Mutating a minibinder against a DsrE family protein

The target is a DsrE family protein from the Terrabacteria group, possibly a single domain of it: MAVITVKVSGAPYGSEAFYNTMRFVLAALSEGHEVNVFLLGDAVAAARKGQETPEFPGLLEGAMPNAEELLKSAIRMGARVKACGVCCKQRAITQEDMVEGCSIGSMKDLANWIVYSDKSVDF

The starting minibinder: GKIKTVKRKSLKEAKKFIKKYFKKHFKKSDRFAQFFLRILLNYAEEVANGGDPDFIKLLRRALKKIKKRDKKLRKKFKNIKASKNYPEITVED

Backbone model:
């Protein structure tokens, strides 16, 4: 069983970085790999509960999927998710604000995840 | 061992059976089995709640890939599929 640690720092909306990260995460999970997802910087906002996005016809028209729903899908497929505590504080995000299955983490947690993973990927 | 196909009327009963079966046959320290259990419980929930069929398909794919890599999981969990209102799980007793 492979363990993959994925770091993402880009904002959940306004660019494709988070979307492409979650496409990779979901693909890896669907192949039966363990995936650790560490949210840094602006990416921590993806973990907020209650994100409402406009209904769009599809990605071909530039619509970004709901980041909360992408993260929830990964969690339900078995991903472990942590959000940088300092980054969350800087953005007024508390554990209570986050989706179930996402917890506050530290740079020490990230370092340990990377050291004990088979591969790490940065988005 | 015996082969048993499990269909439960409620999500609560299905999850209770799955958790009890894992407690009986797998150690809590078995990371691979616990990973499979976590996904299986979510699969059961999605099926029972009529979730997105494509997402249910992805969950089932993940379960099959994990099971393929573990001889004990293959032996204990013969088949995992969805019916309209609940999961059907075939296990060795």
């Amino acid at each position: 069983m492979a363990v993959i640690t994925v770091k993402v720092s880009g904002a959940p909306y306004g660019s494709e970085a988070f979307y492409n990260t979650m496409r990779f995460v979901l693909a890896a999970l669907s192949e039966g790999h363990e995936v650790n997802v560490f949210l840094l910087g602006d990416a921590v906002a993806a973990a907020r509960k209650g994100q409402e996005t406009p209904e769009f016809p599809g990605l071909l028209e530039g619509a970004m999927p709901n980041a909360e729903e992408l993260l929830k899908s990964a969690i339900r497929m078995g991903a472990r998710v942590k959000a940088c505590g300092v980054c969350c504080k800087q953005r007024a995000i508390t554990q209570e604000d986050m989706v179930e299955g996402c917890s506050i983490g530290s740079m020490k947690d990230l370092a340990n995840w990377i050291v004990y993973s088979d591969k790490s990927v940065d988005f | 061992g015996k082969i048993k196909t499990v269909k439960r009327k409620s999500l609560k009963e299905a999850k209770k059976f799955i958790k009890k079966y894992f407690k009986k046959h797998f150690k809590k320290s078995d990371r691979f089995a616990q990973f499979f259990l976590r996904i299986l419980l979510n699969y059961a929930e999605e099926v029972a709640n009529g979730g997105d069929p494509d997402f249910i398909k992805l969950l089932r794919r993940a379960l099959k890939k994990i099971k393929k890599r573990d001889k004990k999981l293959r032996k204990k969990f013969k088949n995992i599929k969805a019916s309209k209102n609940y999961p059907e799980i075939t296990v060795e007793d």

All structures and binding effects described here come from predictions, not measurements.

In terms of predicted binding, R31G+K65N leaves the binder on par with the starting design, which remains the working design. In the binder's second helix, Arg31 forms a salt bridge with the target's Glu34, and glycine hardly reaches that far. In the third helix, Asn65 gives up the lysine's salt bridge to the target's Glu31 but still rests against it, and adds a hydrogen bond to the Ser30 backbone. Either these salt bridges are worth little here, or the new bond offsets their loss.

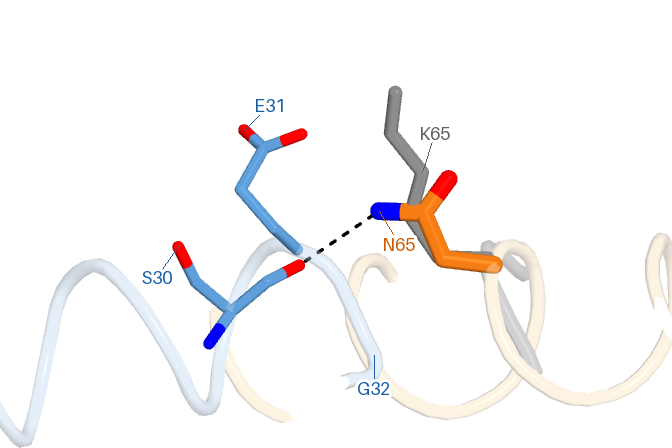
K65N beside the target's Ser30, Glu31 and Gly32, with the old side chain in gray, the new one in orange and target residues in blue. Each close-up shows one of several predicted models, with close polar atoms joined by dashes; the text counts only contacts that most of the models share.

The E45K+L59M+A62Q mutant looks like a far better binder in the prediction, and becomes the working design. Ala62, in the third helix, only grazes the target. Gln62 reaches across, packs against the target's Leu29 and Met77, and hydrogen-bonds to the backbone of both. An amide suits such a spot because it can pair with exposed backbone groups while the rest of the side chain fills the gap. Meanwhile, Lys45 drops the glutamate's salt bridge to the target's Arg76, and position 59 shifts its packing from Met77 to Arg76. Gln62 is the likeliest source of the gain, though it is not tested alone.

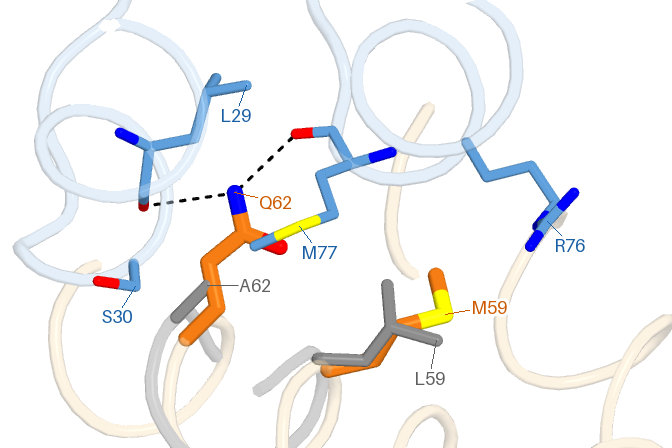
A62Q and L59M with the target's Leu29, Ser30, Arg76 and Met77.

Q62M+I66V leaves a much weaker binder by prediction, and is set aside. Met62 packs against the target's Leu29, Ser30 and Met77, but cannot make the glutamine's backbone hydrogen bonds. Val66 touches the target's Gly32 just as isoleucine does. Polar contacts appear elsewhere, while the binder's Ile39 and Glu46 lose packing. My inference is that filling the space at position 62 is not enough without the hydrogen bonds, although the smaller Val66 may share the blame.

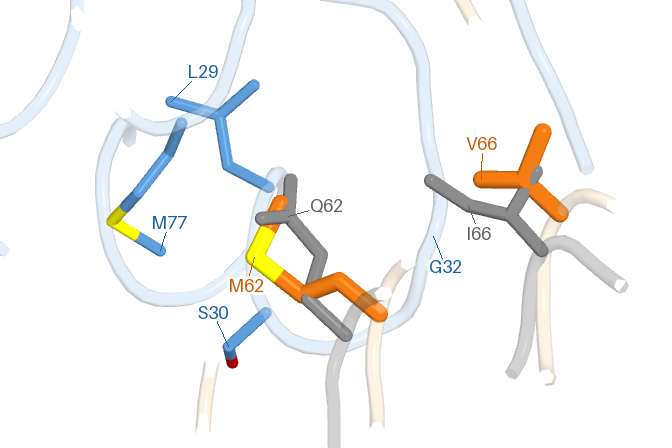
Q62M and I66V near the target's Leu29, Ser30, Gly32 and Met77.

The way I read the prediction, F32P+I39V is a gain for binding, and both mutations join the working design. They sit in the second helix, where Pro32 keeps the phenylalanine's contact with the target's Met1, and Val39 largely withdraws from the target's Met77 and Gly78. Around them, the binder's Arg38 gains a salt bridge to Glu34, Asn42 gains a hydrogen bond to the Ile75 backbone, and Arg31 trades Glu34 for packing on Val3. The smaller side chains may let the helix settle differently against the target.

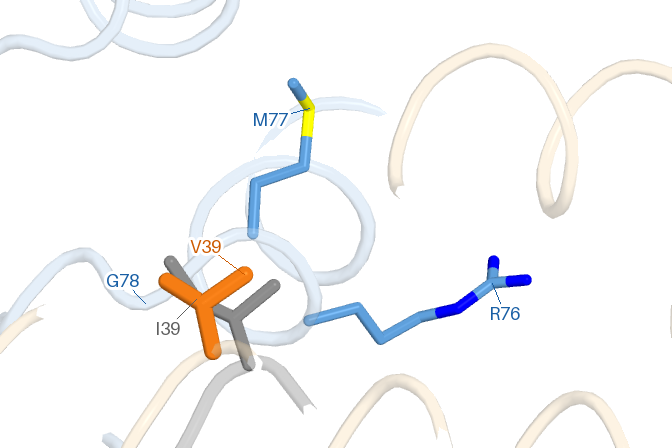
I39V next to the target's Arg76, Met77 and Gly78.

With R31N+V39I, the binder is predicted to hold the target much less firmly, so the working design stands. No reliable bound arrangement emerges, leaving only the old contacts to reason from. Asparagine is probably too short to replace Arg31 against the target's Val3, and Ile39 restores bulk beside Met77 and Gly78. Yet earlier designs accommodate both Gly31 and Ile39, so neither change is an obvious culprit.

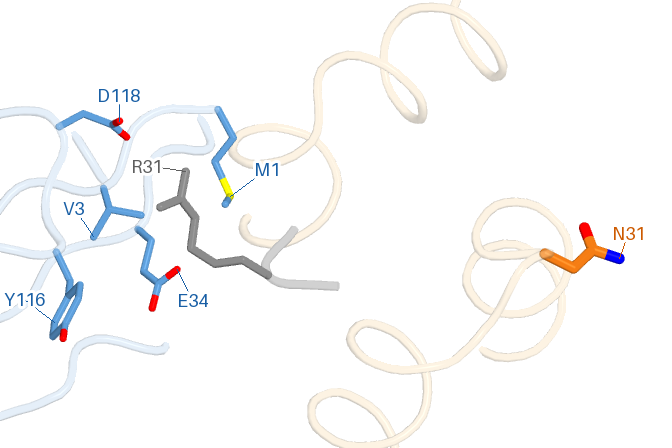
R31N laid onto the earlier design's pose, with the target's Met1, Val3, Glu34, Tyr116 and Asp118.

For modelled binding, A48F+F55Y makes the binder far inferior to the working design. Phe55, in the third helix, lies against the target's Ser73, Arg76 and Met77. Tyrosine keeps that packing and adds a hydrogen bond to the Ser73 backbone, but the binder shifts on the target and its Asn42 loses the bond to Ile75. Position 48 makes no lasting target contact with either side chain. The hydroxyl or the bulk of Phe48 could be behind the shift, and an extra hydrogen bond does not guarantee a better interface.

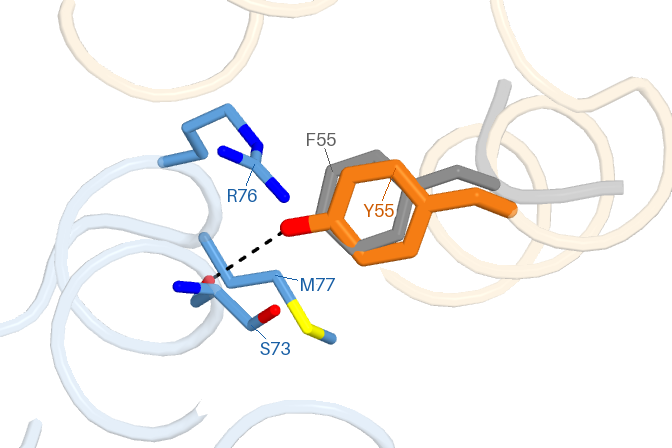
F55Y against the target's Ser73, Arg76 and Met77.

The R31N+P32M+N42Y mutant comes out of the calculation as a much worse binder, with no dependable placement on the target. In the working design, the binder's Asn42 hydrogen-bonds to the backbone of Ile75 and Arg76, near the end of a target helix. A large tyrosine is unlikely to reproduce that short-range geometry. Arg31 on the target's Val3 and Pro32 on its Met1 are replaced too, so the loss cannot be assigned to one position.

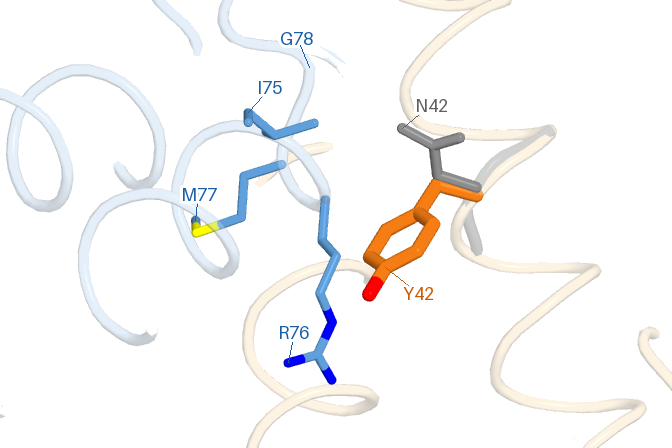
N42Y laid onto the earlier design's pose, with the target's Ile75, Arg76, Met77 and Gly78.

F35I+R61N+Q62V+R69T leaves the binder far weaker in the model. Phe35, in the second helix, spreads its ring across the target's Met1, Leu29, His33, Glu34 and Gly78, whereas isoleucine reaches only Met1 and Glu34. Val62 loses the glutamine's hydrogen bonds and most of its packing. Asn61 gives up a salt bridge to the target's Glu31, and Thr69 exchanges a bond to the Glu31 backbone for contact with Met1. Every replacement is shorter, and the combined loss of reach plausibly explains the result.

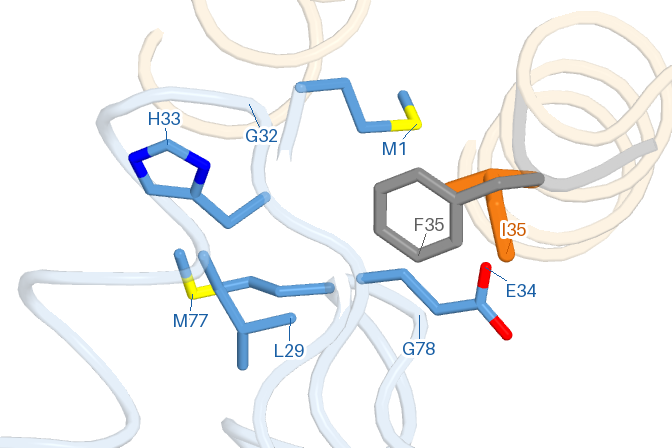
F35I among the target's Met1, Leu29, Gly32, His33, Glu34, Met77 and Gly78.

As I see it, L58F+I66A is a large predicted loss for binding, and the model cannot settle on a complex. Both positions are in the third helix, with Leu58 resting on the target's Met77 and Ile66 on its Gly32. A rigid ring may crowd the methionine, while alanine probably falls short of a glycine, which has no side chain to meet it halfway.

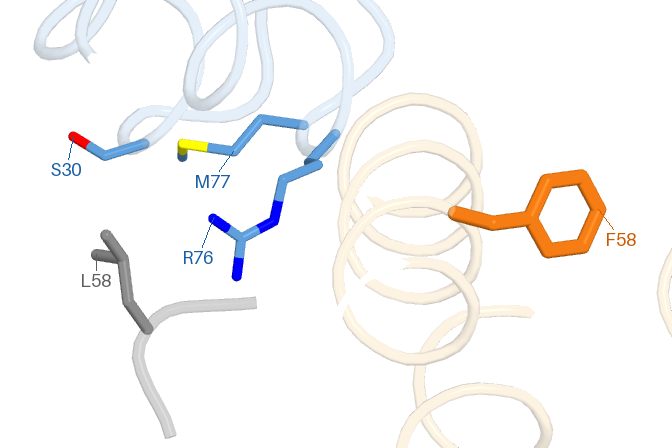
L58F laid onto the earlier design's pose, with the target's Ser30, Arg76 and Met77.

With V47I+F55Y+Q62V+R69K, the binder is expected to grip the target far less firmly. Tyr55 keeps only the target's Ser73, losing Arg76 and Met77. Val62 touches only Ser30 and makes none of the glutamine's hydrogen bonds. Lys69 loses the arginine's bond to the Glu31 backbone, and position 47 stays out of contact. The binder's Ile66 also leaves Gly32, so the third helix appears to loosen along its length.

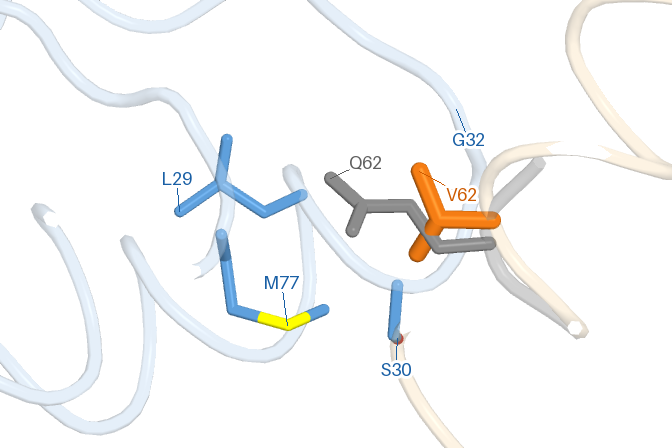
Q62V with the target's Leu29, Ser30, Gly32 and Met77.

In terms of computed binding, P32F+V39I+F55Y+Q62V makes the binder much inferior to the working design, and yields no trustworthy complex. The first two mutations restore starting residues facing the target's Met1, Met77 and Gly78, undoing an earlier gain. The others put a hydroxyl on the ring beside Ser73 and remove the amide that bonds to Leu29 and Met77. Since Phe32 and Ile39 are compatible with a bound structure earlier, I suspect Tyr55 and Val62 more.

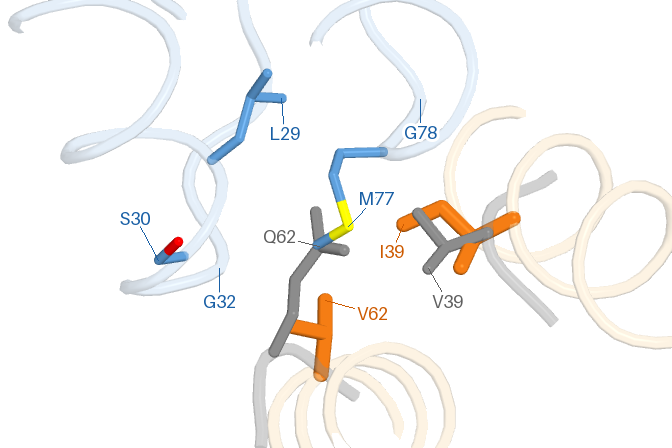
Q62V and V39I near the target's Leu29, Ser30, Gly32, Met77 and Gly78.

The F35G+I66L mutant looks like a far worse binder in the model, which finds no convincing way to place it. Glycine removes the whole ring that covers the target's Met1, Leu29, His33, Glu34 and Gly78, and it also tends to destabilize helices. Leu66 changes the branching of the side chain over the target's Gly32. Losing Phe35 seems the larger disturbance, but the two are not separated.

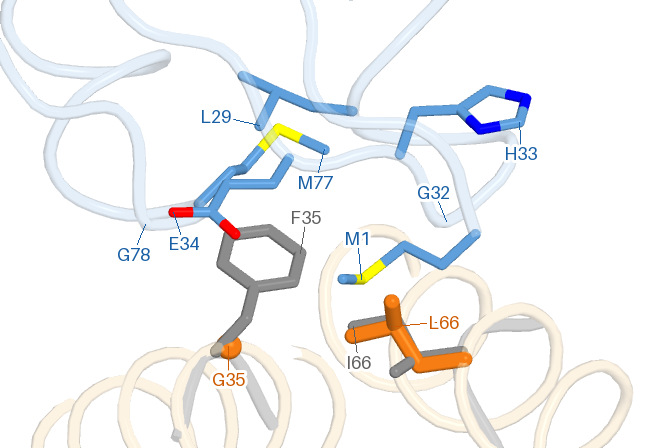
F35G and I66L laid onto the earlier design's pose, with the target's Met1, Leu29, Gly32, His33, Glu34, Met77 and Gly78.

R31K+E46Q+I66L gives a much weaker predicted binder, again with an uncertain position on the target. Lys31 keeps the charge of the arginine beside the target's Val3, and Leu66 keeps a hydrophobic side chain for Gly32. Gln46, in the second helix, removes the charge that pairs with the target's Arg76. With Glu45 already gone, that salt bridge may matter considerably, although this mutant does not isolate it.

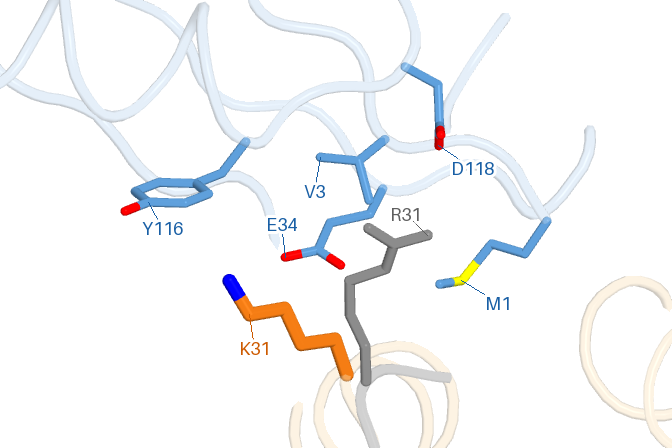
R31K laid onto the earlier design's pose, with the target's Met1, Val3, Glu34, Tyr116 and Asp118.

My reading is that R31F+F35Y+E46K+K65R is a large loss for predicted binding, with no credible complex to inspect. Lys46 puts a positive charge where glutamate pairs with the target's Arg76, which should repel it. Tyr35 adds a hydroxyl to a closely surrounded ring, and Phe31 replaces a flexible, charged side chain beside the target's Val3. Arg65 could in principle keep the lysine's salt bridge to Glu31, making it the least suspect.

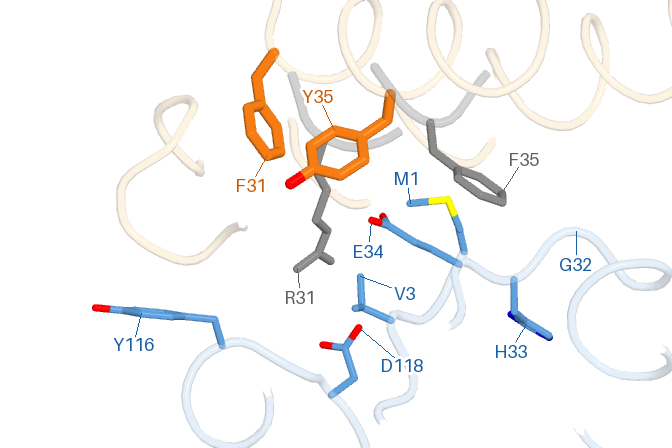
F35Y and R31F laid onto the earlier design's pose, with the target's Met1, Val3, Gly32, His33, Glu34, Tyr116 and Asp118.

With Y43F+F55L+R60L+R69N, the binder is predicted to hold the target about as firmly, and the working design is unchanged. Leu55 covers the target's Ser73, Arg76 and Met77 just as phenylalanine does, suggesting that this site needs a nonpolar side chain but not necessarily a ring. Asn69 loses the bond to the target's Glu31 backbone, while the binder's Arg31 regains its salt bridge to Glu34, perhaps in compensation. Positions 43 and 60 make no stable target contact before or after.

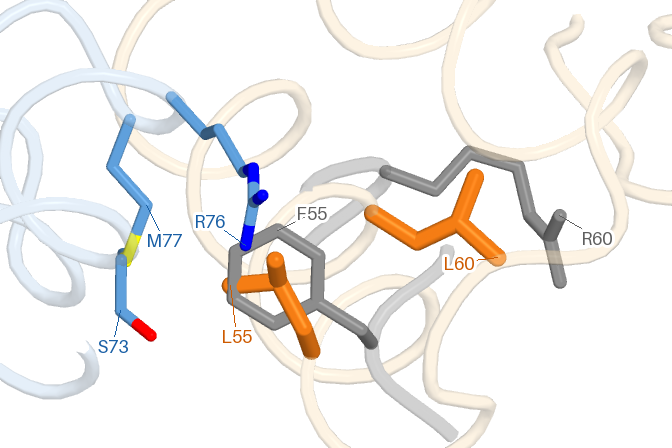
F55L and R60L, with the target's Ser73, Arg76 and Met77.

In terms of predicted binding, Y21H+Y43F+D54K+N85G makes the binder superior to the working design, and all four mutations are kept. They lie in the first, second and third helices and a loop, respectively, and none steadily touches the target in either form. The binder's Arg69 gains packing on the target's Met1, but the contacts do not really explain the improvement. An effect on the binder's own fold or charge is possible.

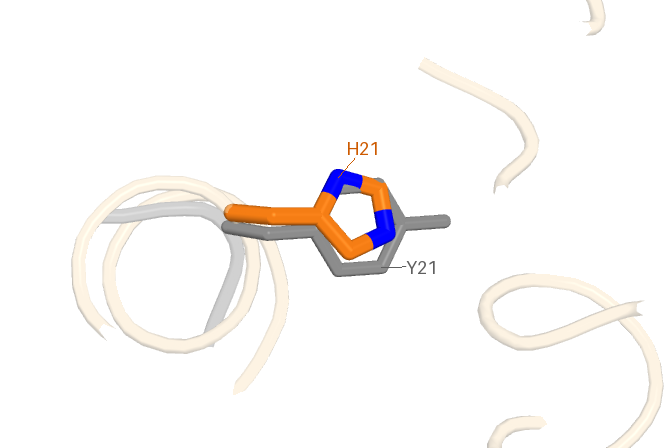
Y21H, with no target residue close enough to be drawn.

This is the best design of the run, predicted to bind far better than the start and with a confidently modelled interface. It carries Y21H+F32P+I39V+Y43F+E45K+D54K+L59M+A62Q+N85G: GKIKTVKRKSLKEAKKFIKKHFKKHFKKSDRPAQFFLRVLLNFAKEVANGGDPKFIKLMRRQLKKIKKRDKKLRKKFKNIKASKGYPEITVED

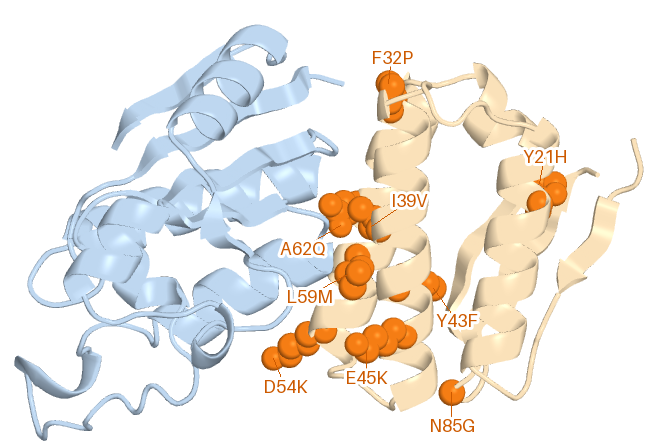
The whole final complex, with the target in pale blue, the binder in pale orange and side chains that differ from the start as orange spheres.

The predictions favor a binder whose second and third helices combine nonpolar packing with hydrogen bonds to the target's backbone. They favor glutamine at position 62, bonding to Leu29 and Met77, and asparagine at 42, bonding to Ile75 and Arg76. For packing, they favor phenylalanine at 35 across the patch around His33 and Gly78, phenylalanine or leucine at 55 and leucine at 58 over Met77, isoleucine at 66 over Gly32, and the compact pair of Pro32 and Val39. Charges are mostly complementary, with Glu46 facing the target's Arg76, Arg31 and Arg38 facing its Glu34, and Lys65 facing its Glu31, though substitutions at 31, 65 and 69 are sometimes tolerated.

The changes to avoid are a nonpolar residue at 62, a smaller side chain at 35, tyrosine at 55 or 42, and loss of the negative charge at 46. Each appears only in mutants with much weaker predicted binding, but always alongside other mutations, so these preferences remain inferences.